The starting design is an antibody Fv whose heavy chain reaches mainly for loops on the target while its light chain rests against helices. The target is a pyridoxamine 5'-phosphate oxidase N-terminal domain-containing protein from an Actinomycetes bacterium.

Target sequence: MSDPAFDDDHRAHLARAMRSFLFANRRDGSLTGWPMTPLWRDDAYVYFNTYRSSAKARVLVRDARVGLLVVHGDRALAVTGDAQMVDQAEAAPMFPSMVRTDGFVSPDQAARTVQRLVEGKRCLFRIVARSVRWER

Starting design: VH: EVQLVESGGGLVQPGGSLRLSCATSGYTFTRYAIHWMRQAPGKGLEWVAGINTSSGKTSHNQRFMDRFTISVDKSTSTAYMQMNSLRAEDTAVYYCARSEGGYNPITYGILDVWGQGTLVTVSS VL: DIQMTQSPSSLSASVGDRVTITCRASQDVVIFLNWYQQKPGKAPKLLIYYVKFLHSGVPSRFSGSGSGTDYTLTISSLQPEDFATYYCQQSFSDPLTFGQGTKVEIK

This is the structural model for those sequences.
Amino acid sequence: MSDPAFDDDHRAHLARAMRSFLFANRRDGSLTGWPMTPLWRDDAYVYFNTYRSSAKARVLVRDARVGLLVVHGDRALAVTGDAQMVDQAEAAPMFPSMVRTDGFVSPDQAARTVQRLVEGKRCLFRIVARSVRWER
Amino acid sequence: EVQLVESGGGLVQPGGSLRLSCATSGYTFTRYAIHWMRQAPGKGLEWVAGINTSSGKTSHNQRFMDRFTISVDKSTSTAYMQMNSLRAEDTAVYYCARSEGGYNPITYGILDVWGQGTLVTVSS
Amino acid sequence: DIQMTQSPSSLSASVGDRVTITCRASQDVVIFLNWYQQKPGKAPKLLIYYVKFLHSGVPSRFSGSGSGTDYTLTISSLQPEDFATYYCQQSFSDPLTFGQGTKVEIK
């Protein structure tokens, strides 16, 4: 068995982080990026979801290589890896974990996000980490 | 090998108390909420309460008006339900079950694994 | 509270029959509608979740459909092992609520 990509210190950071920045490559080789809410269910992956028709989804389907910077407090966790779209049948049981209901997202908004994931209008990505390090 | 095993049922007189246990194994306890359901003889299923096992946040069916409270012990991966002021109509098989949860695990989840139940009989 | 009403309360059918059970919610449950199968003396087992997804190991003769307030469980060709009581359950809103159950009996 391989060692887990994330140690306990990483896991604690991922569990509380509300902000991340995802970086990817456009077709022309230029770099692009998006702010996003990192999602964590205490397994081997960081997750996010987006509309299937979005520019973000199209870029990642074409070229899965990503960098992710997960920020909380004075610390930032840098992850390099590949964004993998999760097959809907595999992903569906975990959709309740794949929305945020803290802060300013209402319960109705959260329920509609899960609905869109179930319907396939939104898709779920996970990041398969190749390297993880703290940025100081 | 995900298992949930209820225990603590038995015969109790009206007005009495019991503590039910739901011992879990084979999965990461804090990733799932724990729910208690009951089923009176010959009747349907009724949700009693649920608990986020990571935060300890609970939700209770108000029908039971604080007579039943739930808690968890993370170190033993066990959930509990304390039942007080028991009445004859509380006679039922009590089940625990888990649901996947994240930031609000009491709702939206799926009761994917159930225990086999423990019988509580409230009779004089 | 969201009330869940199943119909019929019971039915008798022969092996090979198509069986349909309906579940009505007192308000929109979006897609948070699950179905459970319970055999006598046993705990309920998850059958279908989020209206239409089959739980692992559930035969393809089971299917679910519906939206809003009206939902259906269908068994396309009833088998002897499908003799059971079926419950719908909503997880949209606290408290979680179940339908009263539908008992399926083999003729």

All structures and binding changes here are computed predictions, not measurements. Numbering runs sequentially along each chain.

Heavy-chain R31 in CDR-H1 meets target R41 and D42, and CDR-H3 stretches from target R41 past S97 to A111. Light-chain CDR-L1 and CDR-L2 cover a largely nonpolar surface that includes target A92, P96, V114 and V118. Each round mutates the reference, the best design so far.

True or false: heavy-chain G102->T with light-chain H55->Q changes predicted binding very little? False; it improves. In CDR-H3, glycine only grazes target P96 and S97, whereas threonine hydrogen-bonds to S97 through backbone and side chain, though heavy-chain G101 loses its own bond there. Light-chain position 55 makes no lasting contact either way, so threonine is the likelier cause. Both mutations carry forward.

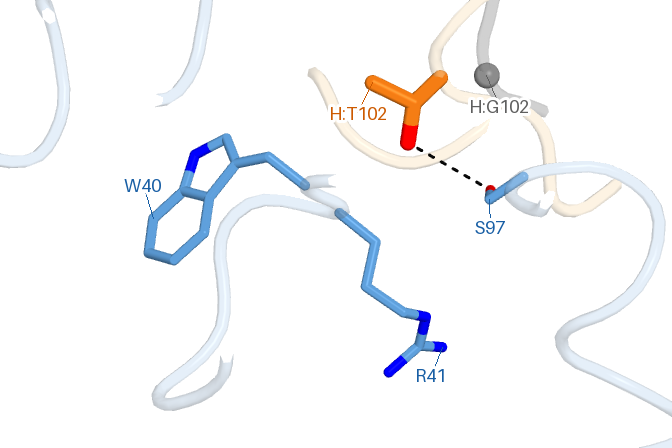
Heavy-chain G102->T beside target W40, R41 and S97, with the old side chain gray, the new one orange and target residues blue. Throughout, dashed lines are the polar contacts of just the one model drawn; the text follows the consensus of the predictions, so the two can differ.

Is predicted binding lower or higher after heavy-chain T102->I, N104->S and Y108->V, all in CDR-H3? Lower. Isoleucine has no hydroxyl and leaves target S97, serine drops asparagine's hydrogen bonds to P96 and T101, and valine exchanges tyrosine's hold on P107 and A111 for contact with P96. The combined loss of polar contacts may be responsible, and the reference stays.

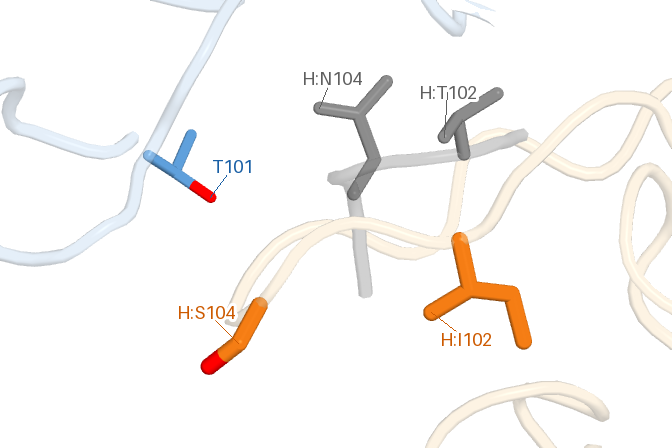
Heavy-chain N104->S and T102->I near target T101, with the old binder overlaid on the new pose.

Would you expect heavy-chain G109->T with I110->F to bind more tightly or more loosely? More tightly, by prediction. The old CDR-H3 residues only skim the target, but threonine now rests on P96 and phenylalanine on P93 and P96. Proline rings make good partners for aromatic side chains, so fuller packing plausibly helps. This becomes the reference.

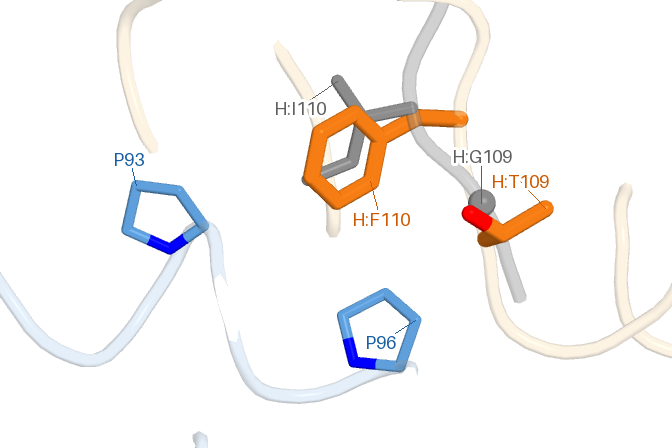
Heavy-chain I110->F and G109->T with target P93 and P96.

Is affinity likely to rise or fall with heavy-chain G101->R and Y103->S plus light-chain F92->L? It is predicted to fall. Arginine gains a salt bridge to target D42 but gives up glycine's backbone bond to S97. Serine bonds to target T101, yet lacks tyrosine's reach to L39, W40, S97 and R100. In CDR-L3, position 92 stays at the fringe of target A111. The new bonds apparently do not repay the losses, and the mutations are dropped.

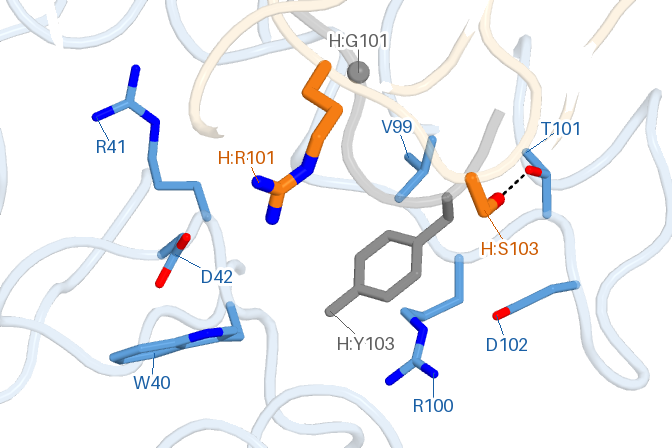
Heavy-chain Y103->S and G101->R among target W40, R41, D42, R100, T101 and D102.

True or false: heavy-chain Y108->E with light-chain Y50->W leaves predicted binding nearly unchanged? False; it deteriorates sharply. Glutamate loses tyrosine's packing on target T101, A110 and A111 and its bond to the P107 backbone. Tryptophan in CDR-L2 keeps F95, P96 and V114 but misses V118, suggesting that a larger ring need not fit better. Neither is kept.

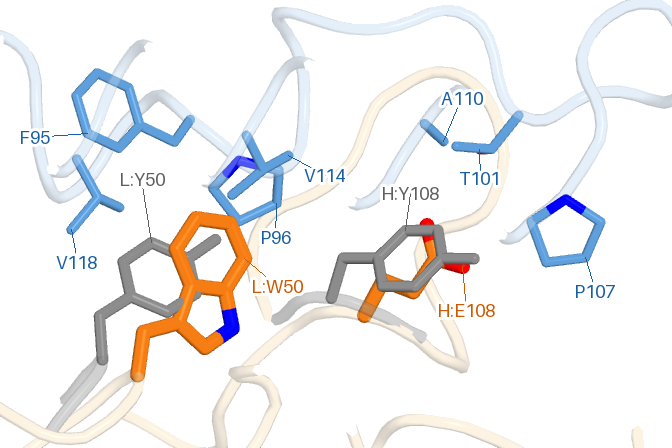
Light-chain Y50->W and heavy-chain Y108->E with target F95, P96, P107, A110, V114 and V118.

Do heavy-chain T28->Q and T109->I raise or lower predicted binding? Neither; it is essentially the same. The longer glutamine in CDR-H1 reaches the backbone of target D42 with a hydrogen bond, while isoleucine eases away from P96. The effects may cancel or both be small. The reference stands.

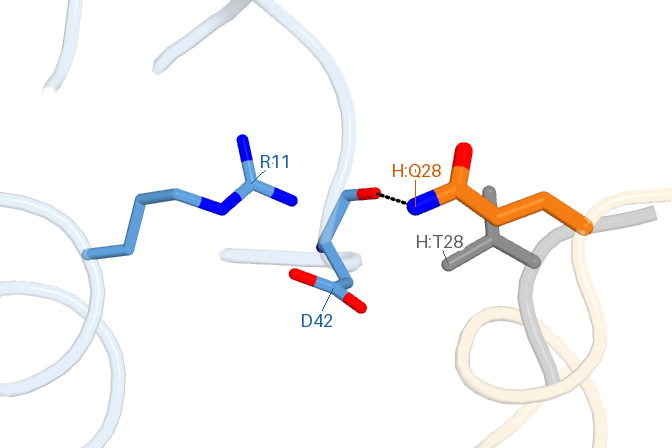
Heavy-chain T28->Q near target R11 and D42.

Does the variant with heavy-chain T28->S and Y108->D bind more tightly or more loosely in the model? About as well as the reference, which stays. Serine, like threonine, hardly meets target D42. Aspartate retains A111 but loses T101, P107 and A110. This tolerance of an acid hints that tryptophan contributed to the earlier Y108->E and Y50->W loss.

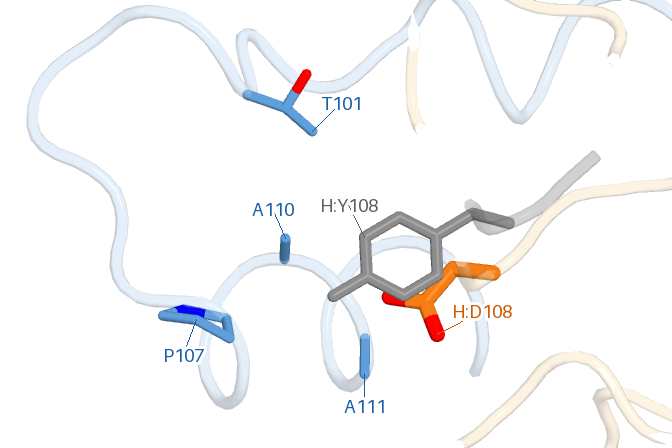
Heavy-chain Y108->D with target T101, P107, A110 and A111.

Should heavy-chain T102->L with Y103->I gain or lose affinity? Probably neither; predicted affinity holds. The hydrogen bonds these positions make to target W40 and S97 disappear. Leucine only brushes T101, while isoleucine settles on T101 and A110. That new packing might compensate, but the contacts do not clearly explain the result. The reference is unchanged.

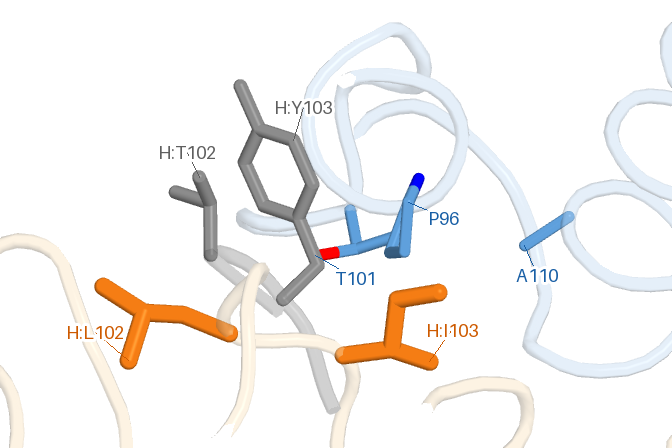
Heavy-chain Y103->I and T102->L near target P96, T101 and A110, with the old binder overlaid on the new pose.

True or false: heavy-chain Y108->L with light-chain I31->V and F32->Q has little effect on predicted binding? False; it improves. Leucine keeps nonpolar contact with target A110 and A111, while giving up T101 and P107. In CDR-L1, valine adds V118 to its contact with Q115, and glutamine largely releases phenylalanine's hold on A111 and V114. Light-chain V30, K52 and F53 gain contacts, so smaller side chains may let the helices sit closer. All three enter the reference.

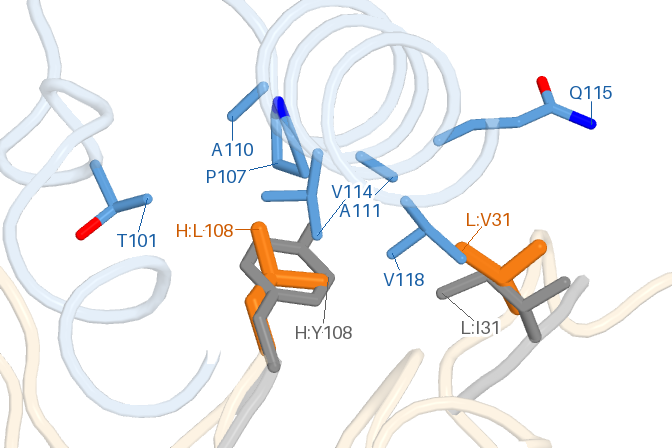
Heavy-chain Y108->L and light-chain I31->V with target A110, A111, Q115 and V118.

Is modelled binding lower or higher after heavy-chain R31->N and T102->G? Lower. Asparagine removes a positive charge near target R41, but also arginine's bond to that backbone and its salt bridge with D42. Glycine forfeits threonine's bonds to W40 and S97. Either loss could matter, and both mutations are discarded.

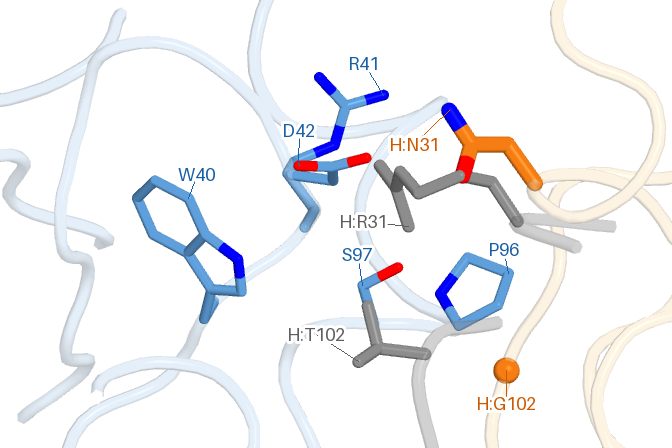
Heavy-chain T102->G and R31->N with target W40, R41, D42 and S97.

Would heavy-chain T102->V with Y103->F be expected to tighten or loosen binding? Loosen it. Both keep roughly the old shape but remove a hydroxyl. Valine loses target W40 and S97, and phenylalanine moves from W40, R100 and D102 to T101. The hydroxyls seem useful in this arrangement, although the leucine and isoleucine pair managed without them. The reference stays.

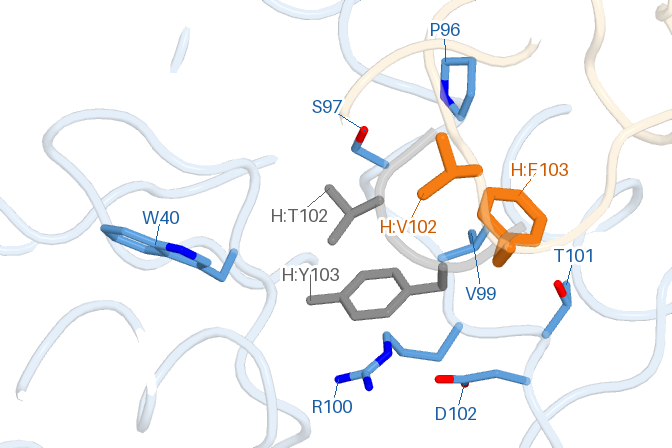
Heavy-chain Y103->F and T102->V with target W40, S97, R100, T101 and D102.

Are heavy-chain F110->M and light-chain Y50->M likely to add or cost affinity? They are predicted to cost it. Heavy-chain M110 still covers target P93 and P96, but light-chain M50 keeps only F95 and V118, losing P96 and V114. A flexible chain may cover this patch less well than tyrosine's flat ring. Neither is retained.

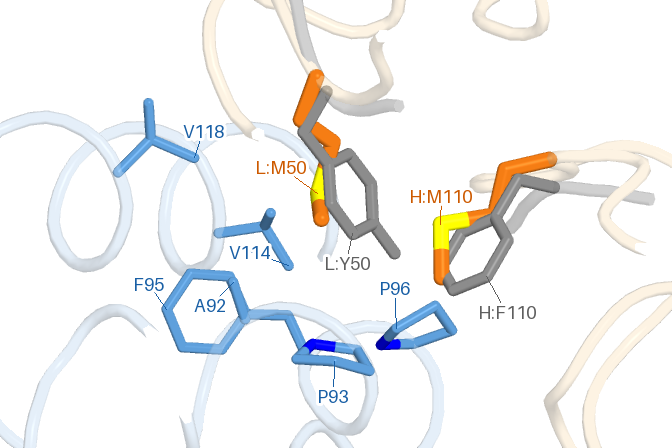
Light-chain Y50->M and heavy-chain F110->M with target P93, F95, P96, V114 and V118.

True or false: light-chain Q32->D with K52->I hardly alters predicted binding? False; it deteriorates greatly. Aspartate loses even glutamine's faint contact with target A111 and V114, and its charge may suit that nonpolar surface poorly. Isoleucine in CDR-L2 still touches V118 but lacks lysine's hydrogen bond to its backbone. Heavy-chain T102 also loses some of its hold on W40 and S97. The reference stands.

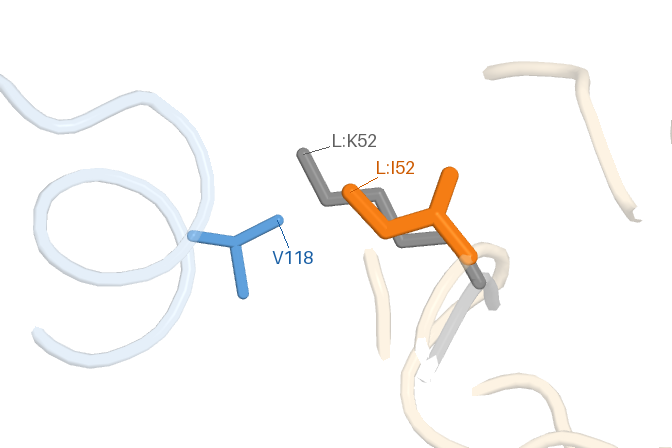
Light-chain K52->I beside target V118.

Do light-chain Q32->L and F53->I make predicted binding lower or higher? Neither; it is much the same. Leucine settles against target A111, while isoleucine keeps A92 and V118 but loses phenylalanine's reach to Q88 and F95. One change may offset the other, and the pair is not carried forward.

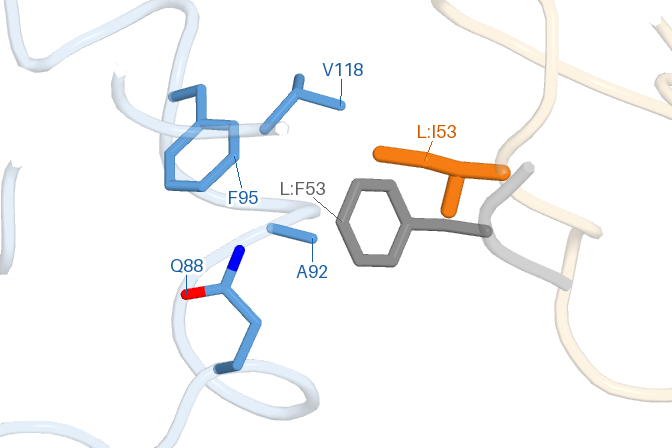
Light-chain F53->I with target Q88, A92, F95 and V118.

Does the model have heavy-chain L108->S with light-chain Y50->P binding more tightly or more loosely? Far more loosely. Serine abandons target A110 and A111. Proline keeps V118 but leaves F95, P96 and V114, and may also distort CDR-L2. Stripping packing from both sites is a plausible cause, and the reference stays.

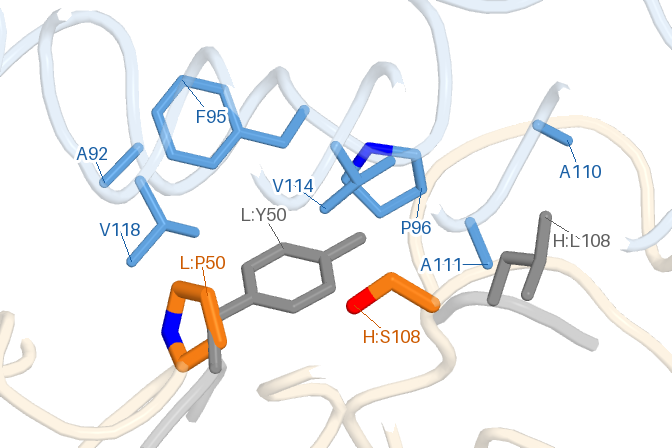
Light-chain Y50->P and heavy-chain L108->S with target F95, P96, A110, A111, V114 and V118.

The best design is the reference set in round nine. It carries heavy-chain G102->T, Y108->L, G109->T and I110->F with light-chain I31->V, F32->Q and H55->Q. It is predicted to bind far better than the start, through a confidently modelled interface.

Final design: VH: EVQLVESGGGLVQPGGSLRLSCATSGYTFTRYAIHWMRQAPGKGLEWVAGINTSSGKTSHNQRFMDRFTISVDKSTSTAYMQMNSLRAEDTAVYYCARSEGTYNPITLTFLDVWGQGTLVTVSS VL: DIQMTQSPSSLSASVGDRVTITCRASQDVVVQLNWYQQKPGKAPKLLIYYVKFLQSGVPSRFSGSGSGTDYTLTISSLQPEDFATYYCQQSFSDPLTFGQGTKVEIK

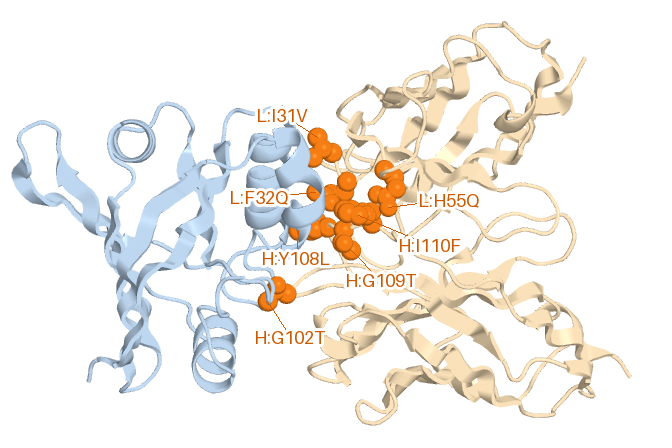
The final complex, with the target pale blue, the binder pale orange and side chains that differ from the start as orange spheres.

The predictions favor hydrogen bonding along the target's loops and close packing on its helices, though mutations always came in groups, so single effects remain inferences. On the heavy chain, R31 and E100 supply charges opposite to target D42 and R41. The hydroxyl-bearing T102 and Y103 engage W40, with T102 also holding S97. T109 and aromatic F110 cover the P93 and P96 patch, and leucine at 108 suits A110 and A111, although aspartate is tolerated there.

On the light chain, the predictions favor Y50 across target F95, P96, V114 and V118, since every variant replacing it fares worse. They also favor a compact V31, a hydrogen-bond donor at 52, a hydrophobic residue at 53 and an uncharged one at 32. They counsel against shrinking the side chains that cover the prolines, placing an acid at light-chain 32, or giving up the heavy chain's loop hydrogen bonds without compensating contacts.